Designing an antibody against a lysine-rich helical site

How does an antibody grip a surface that is both charged and greasy? This site, on a coil-containing protein from an unclassified Caudoviricetes virus, mixes lysines and an arginine with leucines and alanines across helices and loops. A binder must cover the hydrocarbon without stranding the charges. All structures and changes in binding here come from computation, not experiment.

Target: MSLENEIKELRASIITLTEVIANMQNAATTVEVGKAEKKKKSVETVTEQESSTKSKTVVATAKTHEDLKATCLKVARAADGNKAKVKAVLADYYAVKASDVPSDKIAEVIEKVEAI

Starting antibody Fv: VH: EVQLVESGGGLVQPGGSLRLSCAASGFTIKGHLIHWVRQAPGKGLEWVARIWPPDDDTNYADSVKGRFTISADTSKNTAYLQMNSLRAEDTAVYYCAREFYDFTDDDSIYWGQGTLVTVSS VL: DIQMTQSPSSLSASVGDRVTITCRASQDIKDDLAWYQQKPGKAPKLLIYSASDLHSGVPSRFSGSGSGTDFTLTISSLQPEDFATYYCQQDYSTLFTFGQGTKVEIK

Numbering runs sequentially along each chain. Antibody residues are marked VH or VL, and unmarked residues belong to the target. Each step is compared with the reference, the best design so far, which is initially the starting Fv.

Q: What happens with VH D102N and I109L in CDR-H3, plus VL Y92V in CDR-L3?

A: The design ranks far lower. VH Asp102 had a salt bridge to Lys87 and a backbone hydrogen bond to Lys97, while VL Tyr92 lay against Asp80 and Gly81. Neutral asparagine and small valine only graze the target, and either loss could matter. VH 109 makes no steady contact.

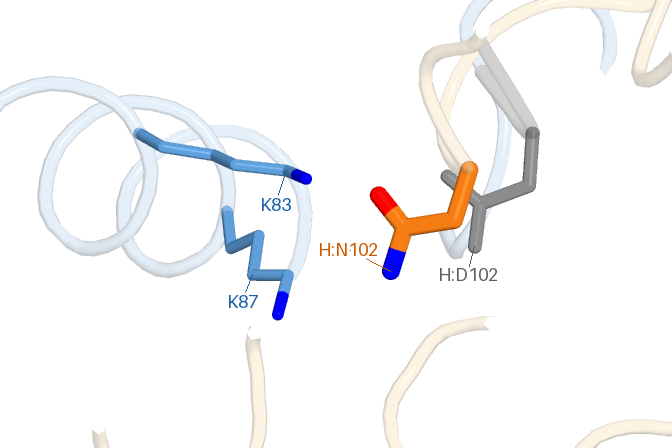
VH D102N near Lys83 and Lys87, with the old side chain gray, the new one orange and target residues blue. Here and below, any dashes link polar atoms that lie close in one sampled model; a bond that most other predictions lack is treated as absent in the text.

Q: What about VH G31D in CDR-H1, VH E99L in CDR-H3 and VL D91L in CDR-L3?

A: Predicted affinity is much lower. VH Glu99 and VL Asp91 both paired with Arg77, and the latter also with Lys83. Leucines cannot balance these charges, which probably contributes. VH 31 remains marginal.

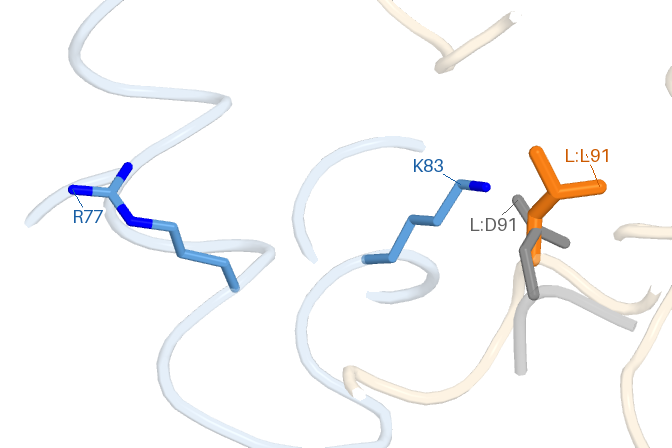
VL D91L with Arg77 and Lys83.

Q: How does VH D55T, alone in CDR-H2, compare?

A: It ranks about the same, so the reference stays. The aspartate's salt bridge to Lys74 gives way to a glancing threonine contact, suggesting that this charge pair is not essential.

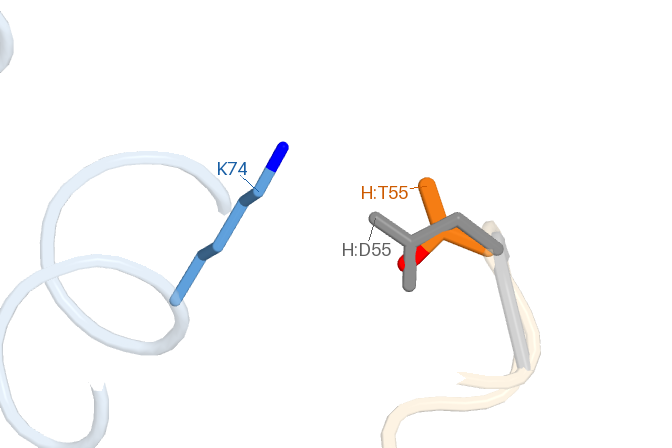
VH D55T beside Lys74.

Q: What follows from combining VH G31F, VH F103V and VL Y92A?

A: The combination is predicted to impair binding severely, and the antibody sits differently. VH Phe103, in CDR-H3, nestled among Cys72, Leu73, Ala76, Val86, Leu90 and the stems of Lys83 and Lys87. Valine, probably too short for this pocket, only brushes Lys97. VL Ala92 gives up the packing on Asp80 and Gly81, while VH Phe31 reaches Glu66.

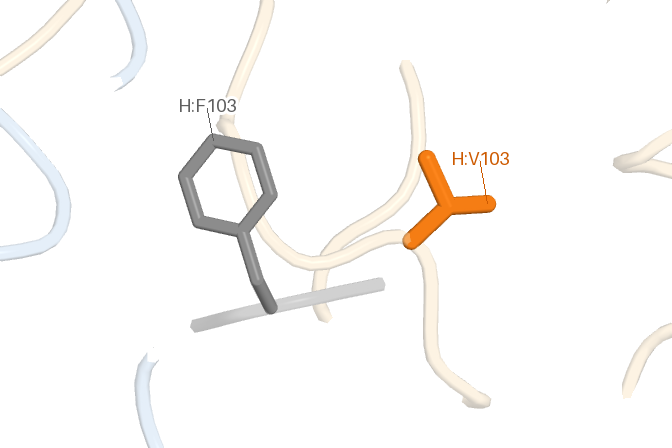
VH F103V, with no target residue close enough to draw.

Q: And VH T104Y in CDR-H3, with VL D91E and S93H in CDR-L3?

A: This ranks far lower, in a different pose. VH Thr104 touched Lys69 and hydrogen-bonded through its backbone to Lys97, whereas the bulkier tyrosine hardly engages either. VL Glu91 keeps Arg77 but loses Lys83, and VL His93 preserves a hydrogen bond to Asp80. No single replacement can be blamed.

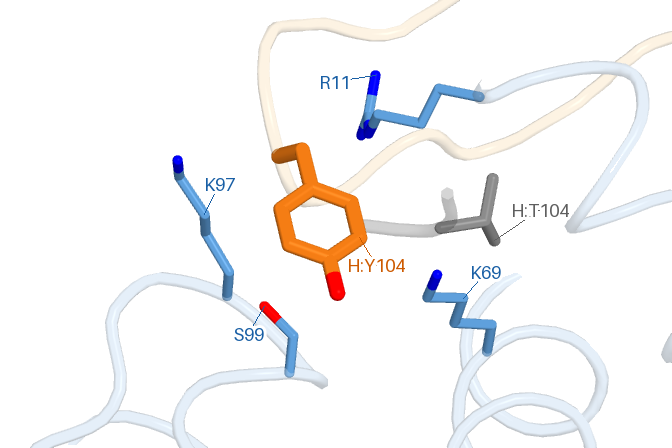
VH T104Y with Lys69, Lys97 and Ser99.

Q: What does VH R50P do in CDR-H2?

A: Predicted affinity is lower. VH Arg50 lay against Arg77 despite their like charges, and proline loses that contact. The bridge from VH Asp55 to Lys74 also goes, so proline may disturb the neighboring backbone.

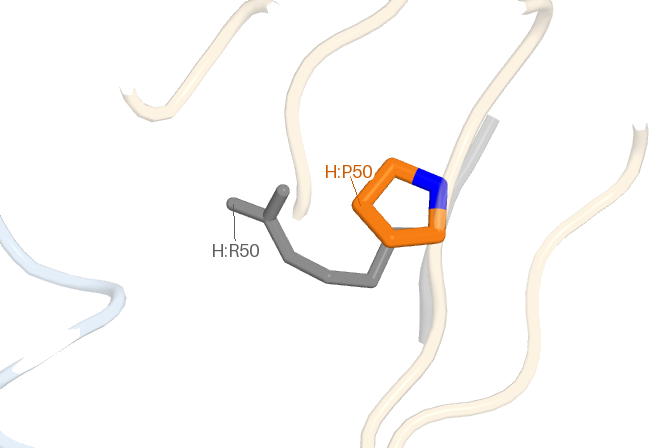
VH R50P, with no target residue within drawing range.

Q: Returning to VH 55, how does D55A fare?

A: It ranks lower. Alanine loses the Lys74 salt bridge and makes no steady contact. Threonine lost that bridge without a clear penalty, so charge alone cannot explain this. A somewhat larger, polar side chain may be enough here.

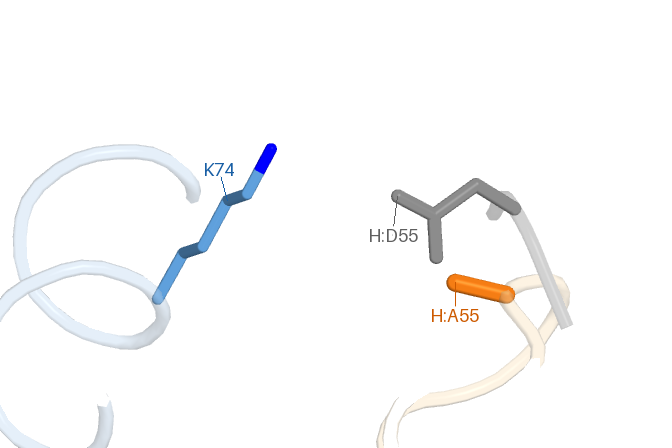
VH D55A and Lys74.

Q: What comes of VH L33W in CDR-H1, with VH D102E and Y110V in CDR-H3?

A: The set is predicted to improve binding, and all three replacements enter the reference. VH Leu33 touched only Arg77, whereas tryptophan also covers Leu73 and Lys74 and hydrogen-bonds to the Leu73 backbone. VH Glu102, longer than aspartate, pairs with Lys83 as well as Lys87. VH 110 has no steady contact. Broader packing and added charge pairing are both plausible causes.

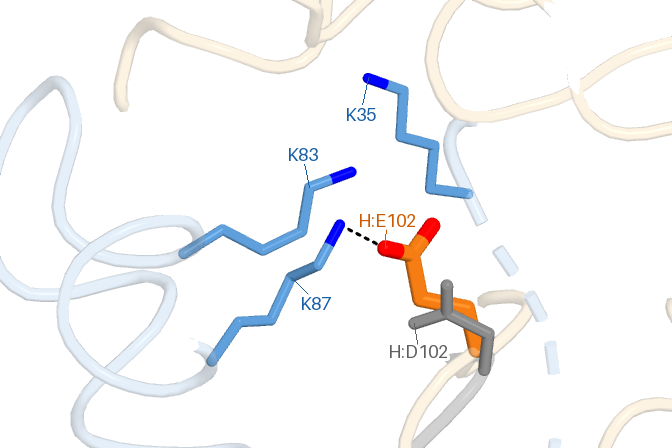
VH D102E with Lys83 and Lys87.

Q: Next, what of VH V110Y, with VL D32E in CDR-L1 and VL S50I in CDR-L2?

A: Predicted affinity is essentially unchanged, and the reference stands. VL Glu32 keeps the aspartate's bridge to Lys83 and adds packing, though VL Asp91 no longer packs against Arg77. VL 50 stays at the fringe, and the restored VH Tyr110 has no steady target contact.

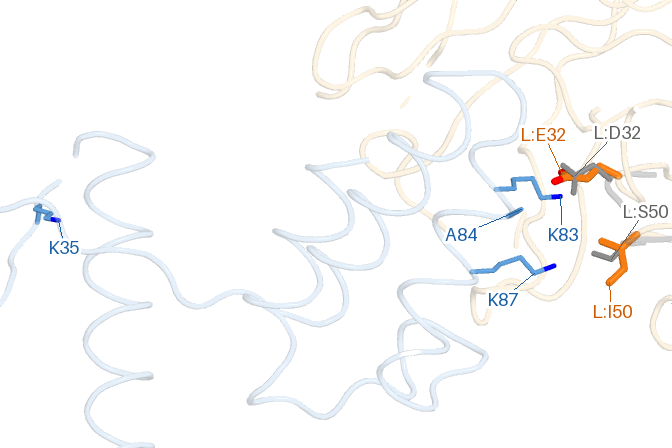
VL D32E and S50I near Lys83, Ala84 and Lys87.

Q: How do VH A97H and V110Q in CDR-H3 fare alongside VL D91Y?

A: The design ranks lower. Neither VH position holds the target, before or after. VL Tyr91 still lies against Arg77 and keeps its backbone hydrogen bond, but cannot form the salt bridges to Arg77 and Lys83. Lost charge pairing is a likely cause, though indirect VH effects remain possible.

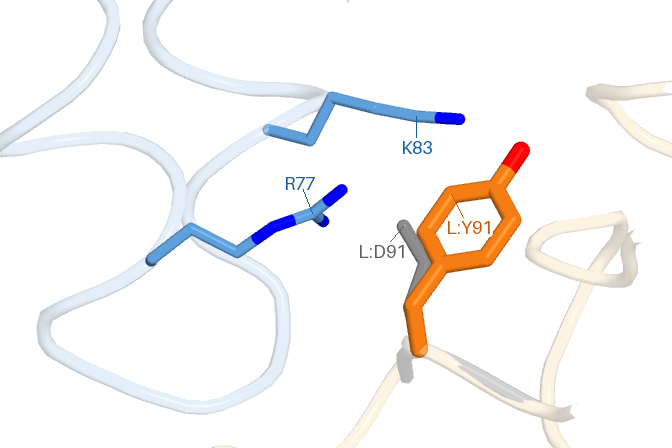
VL D91Y with Arg77 and Lys83.

Q: What is the effect of VH Y101F, which removes a hydroxyl in CDR-H3?

A: Predicted affinity is higher, and this becomes the reference. In the previous reference, the tyrosine packed only on Leu73. Phenylalanine also reaches Ala76, Arg77 and Lys83. Without a hydroxyl to accommodate, the ring probably settles better against their hydrocarbon parts, even though VL Asp32 loses its bridge to Lys83.

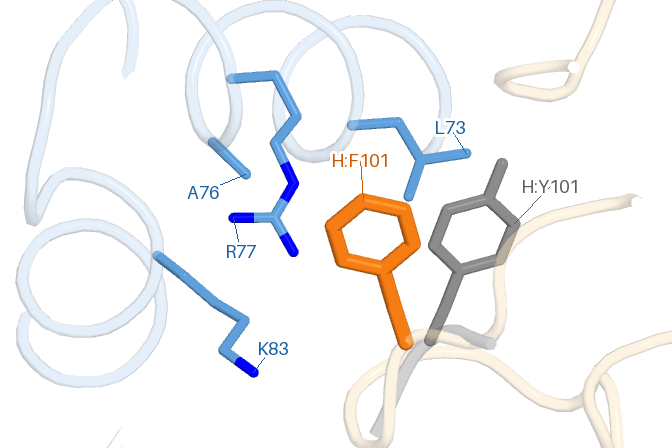
VH Y101F among Leu73, Ala76, Arg77 and Lys83.

Q: What happens with VH W33F, W52Q and T104W, one in each VH CDR?

A: They are predicted to impair binding greatly. VH Phe33 lacks the indole nitrogen and loses both the hydrogen bond to Leu73 and the Lys74 contact. VH Trp52 covered Ala70, Leu73 and Lys74, but glutamine retains only Lys74. VH Trp104 trades the hydrogen bond to Lys97 for one to the Lys69 backbone. Reduced aromatic cover of the helix may be part of the cost.

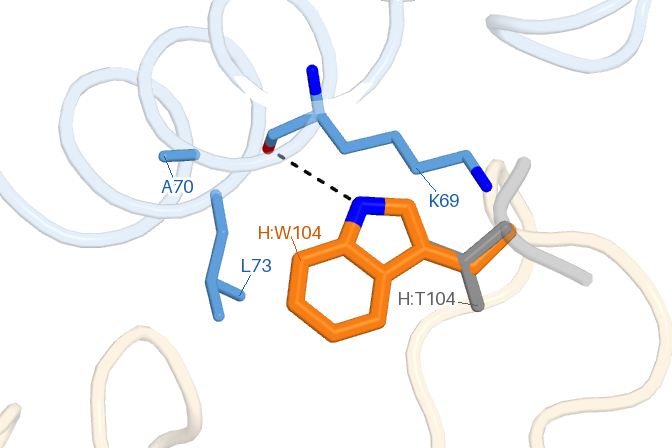
VH T104W with Lys69, Ala70 and Leu73.

Q: What about VH G26Q in CDR-H1, VH E99Y and VL S93K?

A: The result ranks much lower. VL Lys93 turns a faint contact with Asp80 into a salt bridge, but VH Tyr99 forfeits the bridge to Arg77, and VH Trp33 and Phe101 lose some packing. VH 26 has no steady contact. As with leucine at VH 99, removing an acid from Arg77 may be costly.

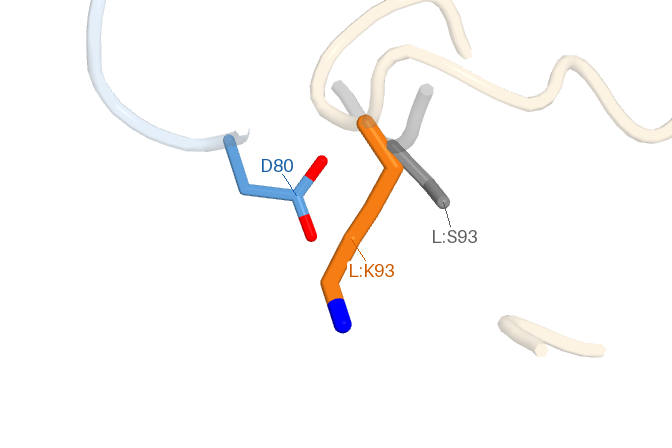
VL S93K beside Asp80.

Q: How do VH D57N in CDR-H2, VH E102R and VL T94N in CDR-L3 compare?

A: Predicted affinity is lower. VH Asn57 loses the aspartate's bridge to Lys74. VH Arg102 gives up Lys83 and Lys87, plausibly repelled by them, and rests on Val96. VL 94 moves its packing from Ala79 to Arg77 and adds a hydrogen bond there, evidently without offsetting the losses.

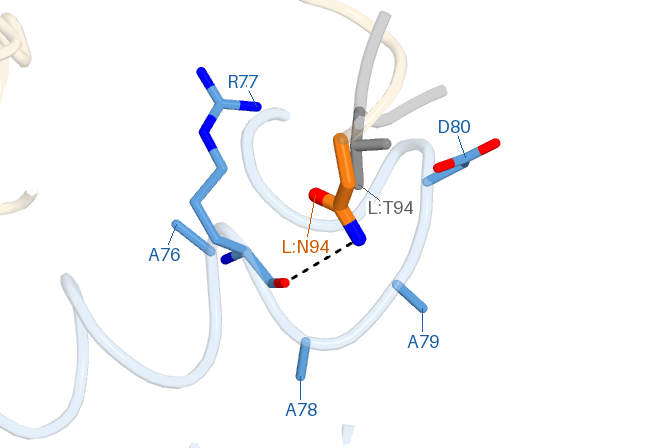
VL T94N beside the stretch from Ala76 to Asp80.

The best design carries VH L33W, Y101F, D102E and Y110V. It ranks far higher than the start, and its interface is predicted with confidence.

Final sequence: VH: EVQLVESGGGLVQPGGSLRLSCAASGFTIKGHWIHWVRQAPGKGLEWVARIWPPDDDTNYADSVKGRFTISADTSKNTAYLQMNSLRAEDTAVYYCAREFFEFTDDDSIVWGQGTLVTVSS VL: DIQMTQSPSSLSASVGDRVTITCRASQDIKDDLAWYQQKPGKAPKLLIYSASDLHSGVPSRFSGSGSGTDFTLTISSLQPEDFATYYCQQDYSTLFTFGQGTKVEIK

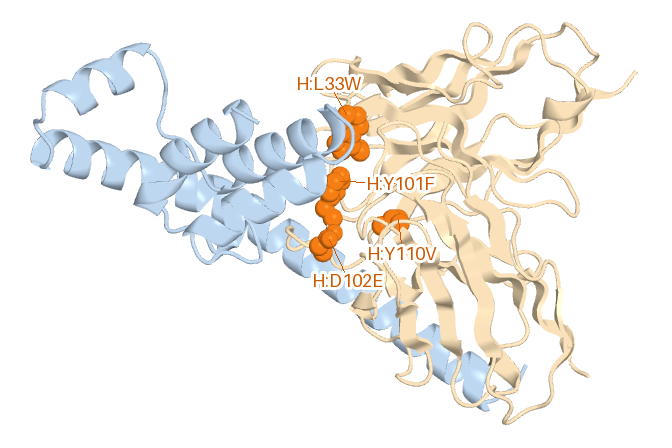
The final complex, with the target pale blue, the antibody pale orange and changed side chains as orange spheres.

The predictions favor an aromatic center edged with acids. VH Phe103 fills the hydrophobic pocket, VH Trp33 and Trp52 cover the helix around Leu73, and VH 101 does better with phenylalanine than tyrosine, the only gain traced to one replacement. Around them, VH Glu99 and VL Asp91 pair with Arg77, VH Glu102 with Lys83 and Lys87, and VH Asp55 and Asp57 with Lys74, although threonine also serves at VH 55. VL Tyr92 rests on the loop at Asp80 and Gly81.

The single replacements argue against proline at VH 50 and alanine at VH 55. Less certainly, because the replacements came in groups, the predictions disfavor shrinking the interface aromatics, putting a bulky ring at VH 104, and neutralizing or reversing the acids that face Arg77, Lys83 and Lys87.